# Substitutions in a nanobody against an ANTAR domain protein

Target, an ANTAR domain-containing protein from Cellulomonas pakistanensis: MTTPGPGADDRGDDREMWVLLEAQMERHATVNQAIGCLMARRGCDVDDALLILVEHCLHRHITIHEAATQALAGTV

Starting nanobody binder, numbered sequentially along the chain: QVQLVESGGGLVQPRGSLRLSCAASGFTSSIILMSWYRQAPGKEREMVSTILTRGGATNYSDSVKGRFTISRDNAKNTVYLHMNSLKPEDTAVYYCNAFDGYDSPWGQGTQVTVSS

Computed backbone of the complex, before any changes:
Amino acid sequence: MTTPGPGADDRGDDREMWVLLEAQMERHATVNQAIGCLMARRGCDVDDALLILVEHCLHRHITIHEAATQALAGTV
Amino acid sequence: QVQLVESGGGLVQPRGSLRLSCAASGFTSSIILMSWYRQAPGKEREMVSTILTRGGATNYSDSVKGRFTISRDNAKNTVYLHMNSLKPEDTAVYYCNAFDGYDSPWGQGTQVTVSS
Repeated sequence: MTTPGPGADDRGDDREMWVLLEAQMERHATVNQAIGCLMARRGCDVDDALLILVEHCLHRHITIHEAATQALAGTV
Repeated sequence: QVQLVESGGGLVQPRGSLRLSCAASGFTSSIILMSWYRQAPGKEREMVSTILTRGGATNYSDSVKGRFTISRDNAKNTVYLHMNSLKPEDTAVYYCNAFDGYDSPWGQGTQVTVSS
């Protein structure tokens, strides 16, 4: 593939960055929802809820997004 | 990627103090939790202390509560372990760990030796 100019390369980089940013925002939304759910269910603050998720991740060897999904499903 | 470099280990007398440092570099803005672990010869690696990067909540193993303090310098992406009232049982290689939601890289460790 030829790079006809800086704009074309920059456009490619920009699109790839937008895809990564959008995916990151969606994962953050799920994690934030799980935090809110845990805060309500456990009667704890945001830091305690985040620690619950992270400890679950380390214990189960799963990602934070997977732990958040499990929390929303009621299994954490 | 996140890279971690521990420093500050050494030889210390019983009841002495040391401060360990763990400097993080790379994609440090994604780090959720930073931790200190230790491994003595012939033993499994065990958690010593953890700190959340958001809010700074800390946790400690029972064996170090009241003697060790974890702290974090956000501006330098550095975590410290302030070790007081050191005992020969604290002799170990101390490892820094960072969790970013996906991976948990380790540093290479720093040796702490408490003379008996």

All structures and binding outcomes here are computed predictions, not experimental measurements.

## 1. What do L52Y in the binder's CDR2 and S104W in its CDR3 do?

Result: The variant ranks worse than the starting design, which remains the baseline. Binder Leu52 packs against target Asp47, Leu50 and Leu51, while binder Ser104 grazes target Leu58. Two bulky rings may crowd these helical residues, but the variant cannot be placed reliably, so its contacts are unknown.

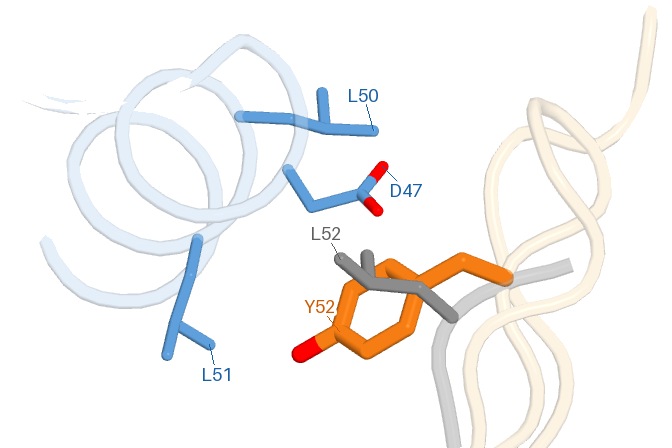
L52Y near target Asp47, Leu50 and Leu51, with the old side chain gray, the new orange and target residues blue. Here and below, any dashes link polar atoms that lie close in one sampled model; a bond that most other predictions lack is treated as absent in the text.

## 2. How does the baseline respond to R54V in CDR2 and F99M in CDR3?

Result: It ranks about the same, and neither substitution is kept. Valine cannot reproduce binder Arg54's salt bridge to target Asp47. Flexible, nonpolar methionine might stand in for binder Phe99 against target Val54, Cys57 and Leu58, though the pose is uncertain.

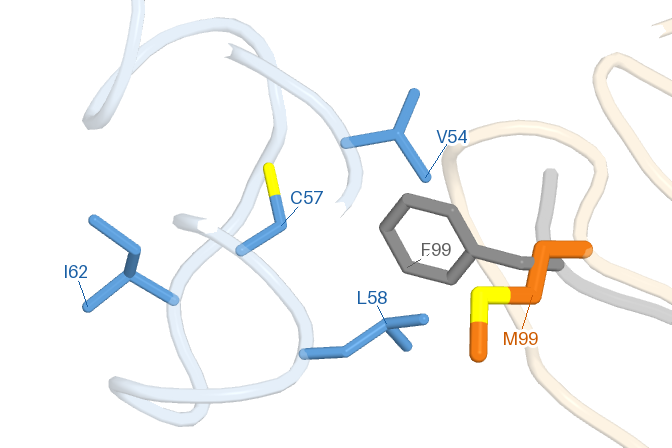
F99M overlaid on the baseline pose, near target Val54, Cys57 and Leu58.

## 3. What follows from R54P, G101V and Y102E?

Result: Predicted affinity is lower, so the baseline stays. In CDR3, binder Gly101 forms a backbone-to-backbone hydrogen bond with target Ile64, and binder Tyr102 rests on target Thr63. Branched valine might hinder that close approach, and proline could distort CDR2, but no dependable pose emerges.

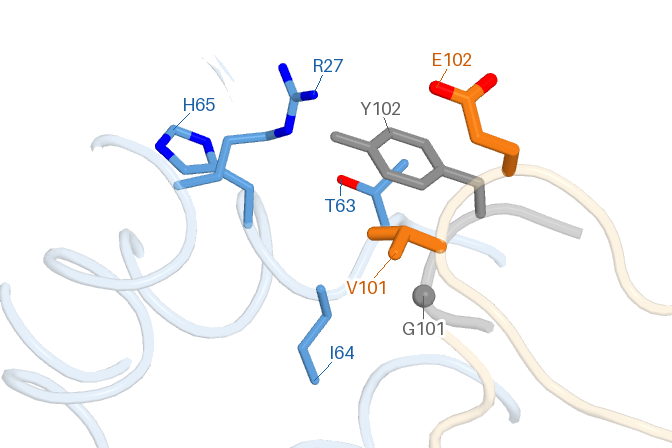
G101V and Y102E overlaid on the baseline pose, near target Thr63 and Ile64.

## 4. How do R54Q, F99Y and Y102I fare together?

Result: They underperform in silico and are dropped. Glutamine removes the charge facing target Asp47, tyrosine brings a hydroxyl to binder Phe99's nonpolar site, and isoleucine replaces the ring on target Thr63. The new geometry is unresolved, leaving the cause open.

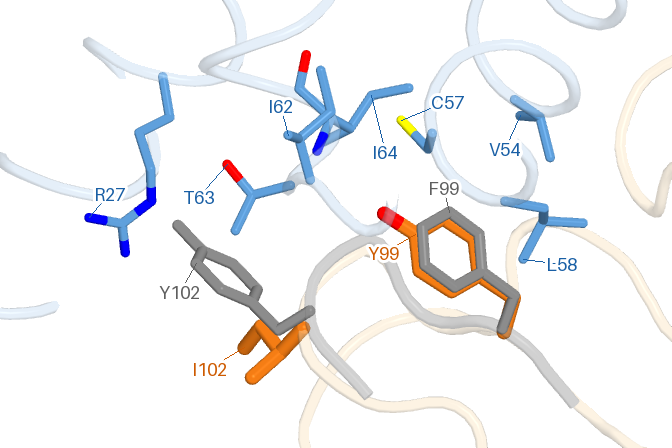
F99Y and Y102I overlaid on the baseline pose, near target Val54, Leu58 and Thr63.

## 5. What is the effect of L52F, G101A and Y102D?

Result: The variant scores level with the baseline and is not adopted. Phenylalanine keeps binder position 52, opposite target Leu50 and Leu51, nonpolar, and alanine adds only a methyl at 101. Such mild changes may be tolerable, although no trustworthy pose confirms this.

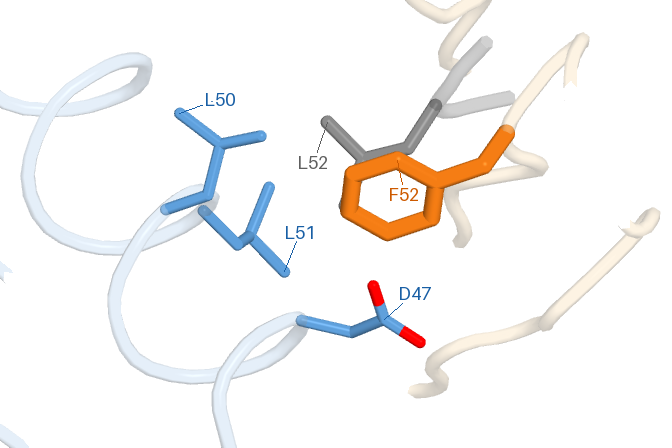
L52F near target Asp47, Leu50 and Leu51.

## 6. What happens with L33H in CDR1, plus F99R and G101I?

Result: The set is predicted to destabilize the complex and is discarded. Binder Leu33 and Phe99 both cover target Val54, a nonpolar surface that probably suits histidine and arginine poorly. Isoleucine also adds bulk at 101. The new contacts are undetermined.

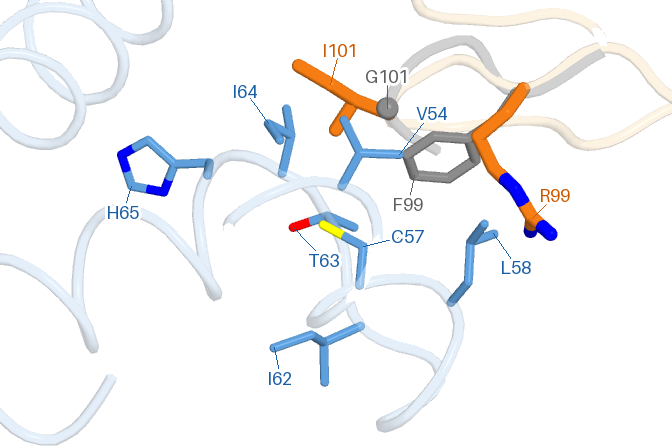
F99R and G101I overlaid on the baseline pose, near target Val54, Leu58 and Ile64.

## 7. Where do L33P, R54F and S104Y leave the design?

Result: It scores below the baseline, which stands. Proline could bend the binder backbone facing target Val54. Phenylalanine might mimic binder Arg54's packing on target Val46 and Leu50, but not its salt bridge. Without a credible pose, these remain guesses.

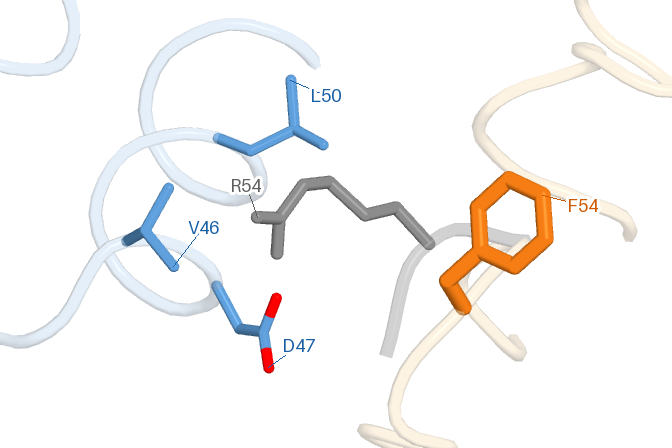
R54F overlaid on the baseline pose, near target Val46, Asp47 and Leu50.

## 8. What comes of G55S in CDR2 with S104R?

Result: Predicted affinity is higher, and this becomes the baseline. Binder Gly55 only brushes target Asp47, whereas serine's hydroxyl hydrogen-bonds to it. Binder Arg104 reaches further than serine and packs against target Leu58. Two marginal contacts become substantial, and either or both may explain the gain.

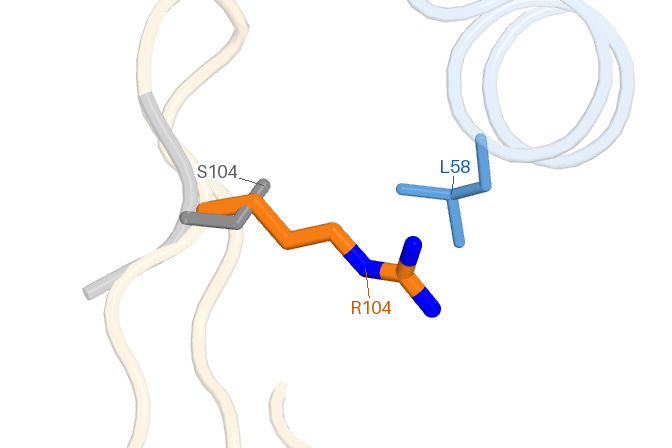
S104R near target Leu58.

## 9. How do I32V in CDR1 and F99M compare with the baseline?

Result: They rank far worse and are rejected. Valine shortens binder Ile32, which lies on target Leu50, and methionine removes the ring at 99. No reliable pose is found. F99M also appears in the neutral step 2, so the partner substitution or the changed baseline may matter.

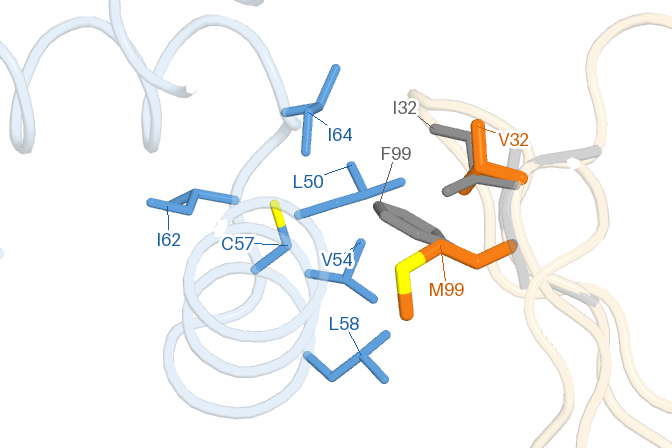
F99M and I32V overlaid on the baseline pose, near target Leu50, Val54 and Leu58.

## 10. What do R54G and G101N bring?

Result: Predicted affinity is much lower, and the baseline holds. Glycine strips away the side chain touching target Val46, Asp47 and Leu50, while asparagine may obstruct the backbone pairing with target Ile64. The variant's placement is too uncertain to tell.

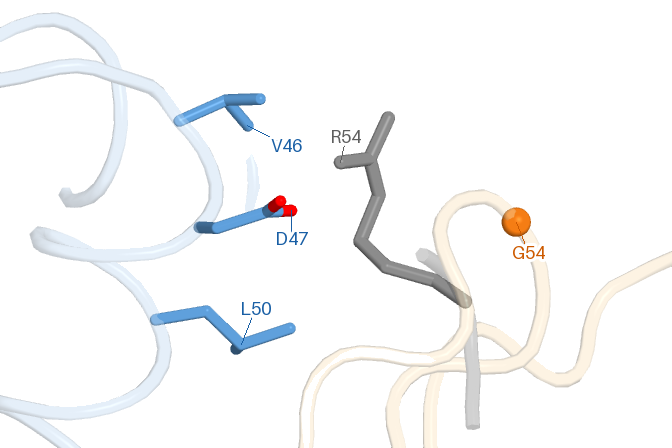
R54G near target Val46, Asp47 and Leu50.

## 11. How does the design handle L52Y, G101P and Y102I?

Result: It scores far below the baseline and is set aside. Proline lacks an amide hydrogen and restricts the backbone, potentially disrupting the bond to target Ile64. Tyrosine again enlarges the side chain facing target Leu50 and Leu51. Neither idea has a firm pose behind it.

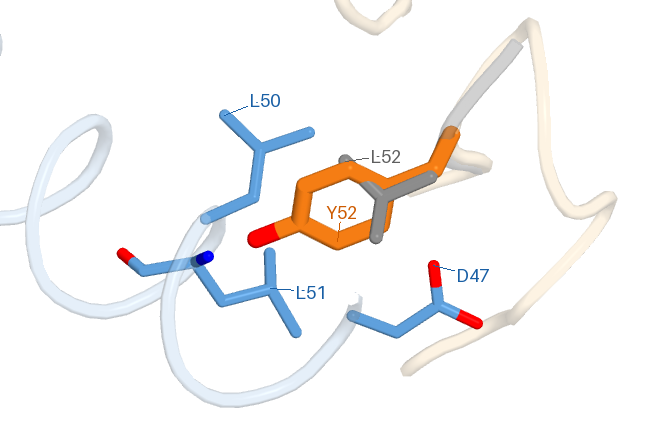
L52Y overlaid on the baseline pose, near target Asp47, Leu50 and Leu51.

## 12. What if CDR3 carries F99Y, G101N and Y102R?

Result: The trio is predicted to destabilize the complex greatly and is not retained. It adds polarity along the loop that meets target Leu58, Thr63 and Ile64, which may be costly to bury. How this variant sits is unclear.

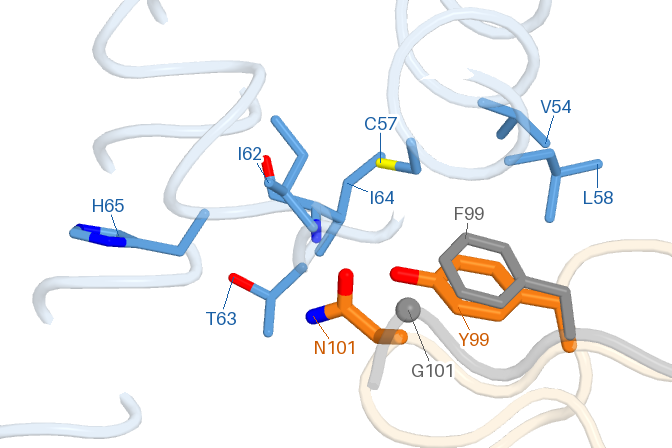
F99Y and G101N overlaid on the baseline pose, near target Leu58, Thr63 and Ile64.

## 13. How does F99Y fare alongside G101E?

Result: The pair underperforms heavily in silico, leaving the baseline unchanged. A hydroxyl near target Leu58 and a charge near target Ile64 could both be unfavorable, though the pose is again doubtful. Every variant with binder Tyr99 so far loses ground, but none tests it alone.

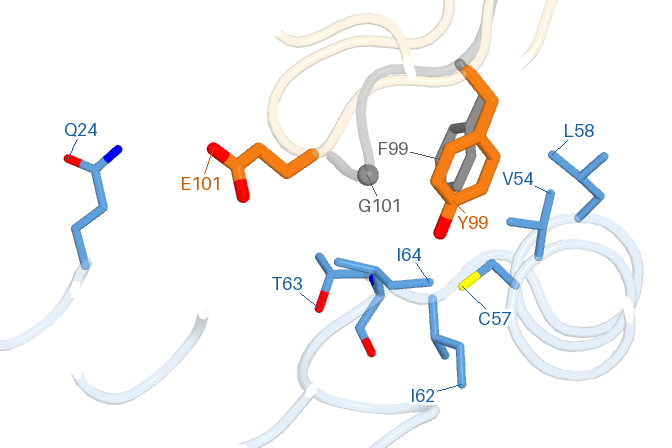
F99Y and G101E overlaid on the baseline pose, near target Val54, Leu58 and Ile64.

## 14. What happens with S55R and R104K?

Result: The variant ranks far worse and is dropped. It replaces binder Ser55, the hydrogen-bond partner of target Asp47, and binder Arg104, which lies against target Leu58. Lysine keeps the charge but lacks arginine's flat, multi-donor tip. No dependable pose shows which change matters.

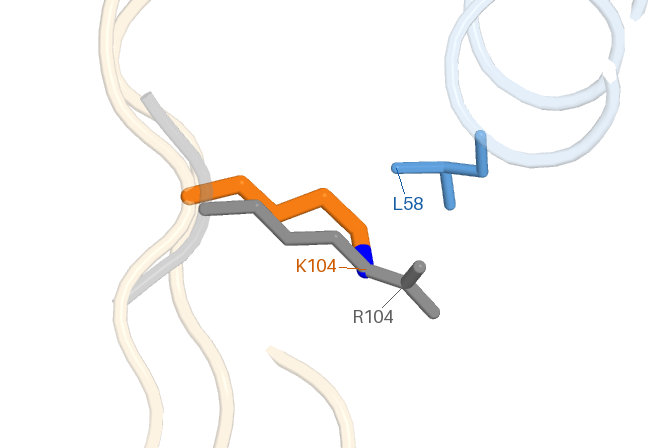
R104K overlaid on the baseline pose, near target Leu58.

## 15. What do L33T, T50I in CDR2 and Y102E do?

Result: Predicted affinity is much higher, making this the new baseline. Binder Thr50 has no consistent contact, whereas the more hydrophobic isoleucine packs against target Leu51 and Glu55. Binder Thr33 still covers target Val54, while binder Glu102 only grazes target Thr63.

Elsewhere, binder Met47 packs on target Glu55, binder Asn59 hydrogen-bonds to it, and binder Arg104 bonds to the backbone of target Ile62. Binder Arg54 leaves target Leu50. The broader interface plausibly explains the gain, though no substitution is isolated.

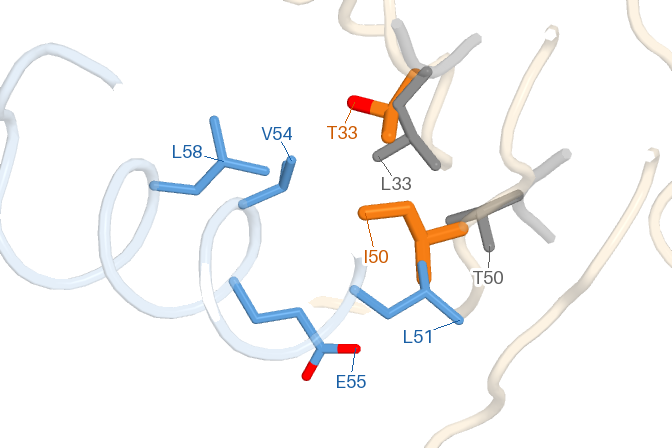
T50I and L33T near target Leu51, Val54, Glu55 and Leu58.

## 16. What is the effect of I32L, N59G in CDR2 and E102T?

Result: The variant scores below the baseline, so none is kept. Glycine loses binder Asn59's hydrogen bond to target Glu55, a plausible cause. Binder Ile32 lightly touches target Leu50, Val54 and Ile64, but leucine reaches only Ile64. Binder Thr102, like glutamate, just brushes target Thr63.

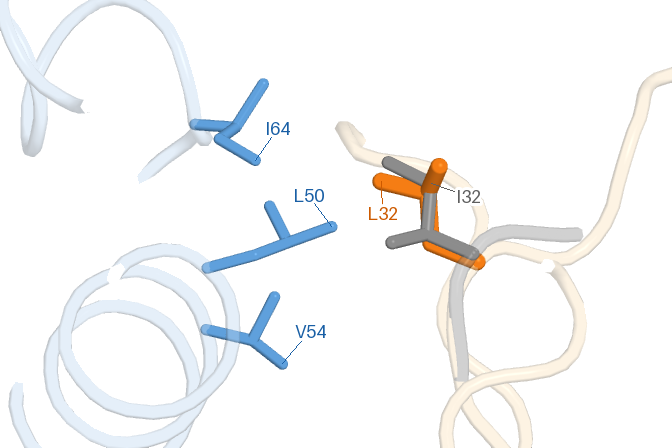
I32L near target Leu50, Val54 and Ile64.

## 17. How do T28I in CDR1, S55R and N97L in CDR3 fare?

Result: They outperform the baseline in silico and are carried forward. Binder Arg55 packs against target Asp47 and takes over the salt bridge from binder Arg54. Binder Leu97 makes a nonpolar contact with target Leu58, which asparagine only skims, as binder Arg104 leaves that leucine. Binder position 28 has no stable contact before or after.

S55R also appears in step 14, so that loss may reflect R104K or the different background.

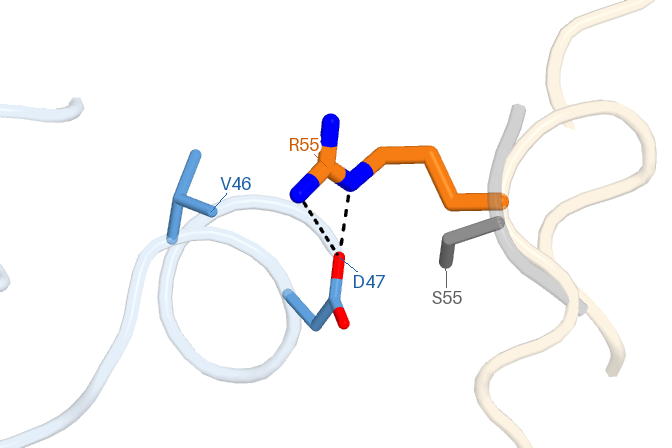
S55R near target Val46 and Asp47.

## 18. What follows from L52W, F99W and R104A?

Result: Predicted affinity is far lower, and the baseline is retained. Tryptophans may overfill the sites of binder Leu52 and Phe99. Alanine cannot replace binder Arg104's packing on target His61 or its hydrogen bonds to the backbone of target Cys57 and Ile62. The variant's own pose is unresolved.

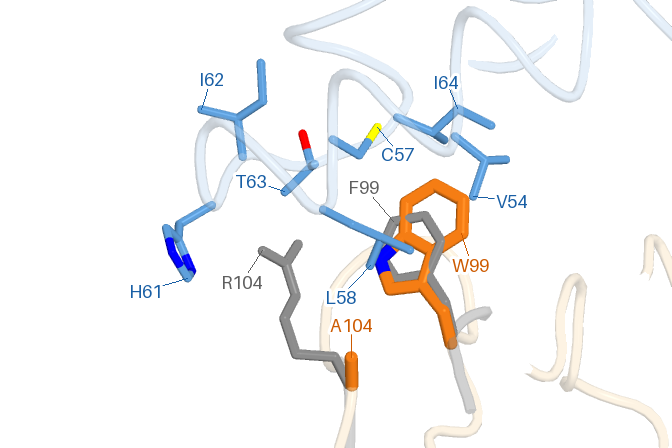
F99W and R104A overlaid on the baseline pose, near target Cys57, Leu58, His61 and Ile62.

## What this target wants from a binder

The best design, from step 17, carries T28I, L33T, T50I, G55R, N97L, Y102E and S104R. It ranks far better than the start, and its interface is predicted with confidence.

Final sequence: QVQLVESGGGLVQPRGSLRLSCAASGFISSIITMSWYRQAPGKEREMVSIILTRRGATNYSDSVKGRFTISRDNAKNTVYLHMNSLKPEDTAVYYCLAFDGEDRPWGQGTQVTVSS

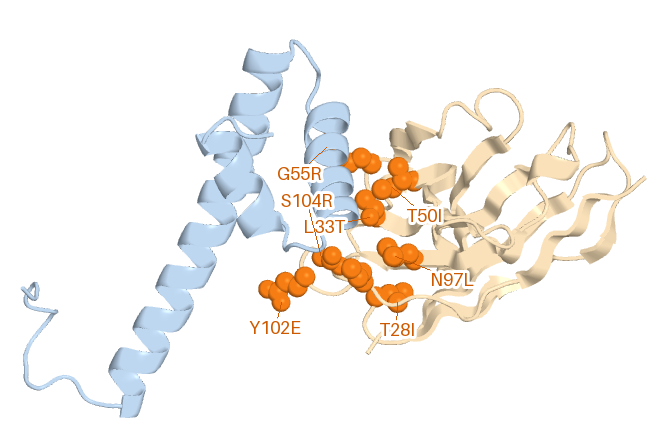
The whole final complex, target pale blue and binder pale orange, with side chains that differ from the start as orange spheres.

The predictions favor mostly nonpolar cover for the helical face formed by target Leu50, Leu51, Val54, Cys57 and Leu58, supplied by binder Thr33, Ile50, Leu52, Leu97 and Phe99. Target Asp47 suits a hydrogen-bonding or positive partner, here binder Arg55, with binder Ala57 packed alongside. Target Glu55 takes a hydrogen bond from binder Asn59 and packing from binder Met47 and Ile50. At the target's loop, the models favor binder Gly101 for backbone pairing with target Ile64, and binder Arg104 for reaching the backbone of target Cys57 and Ile62.

The predictions discourage tyrosine or tryptophan at binder positions 52 and 99, a charge at 99, anything larger than alanine at 101, and giving up binder Asn59 or Arg104. These cautions are tentative, since every step combines substitutions.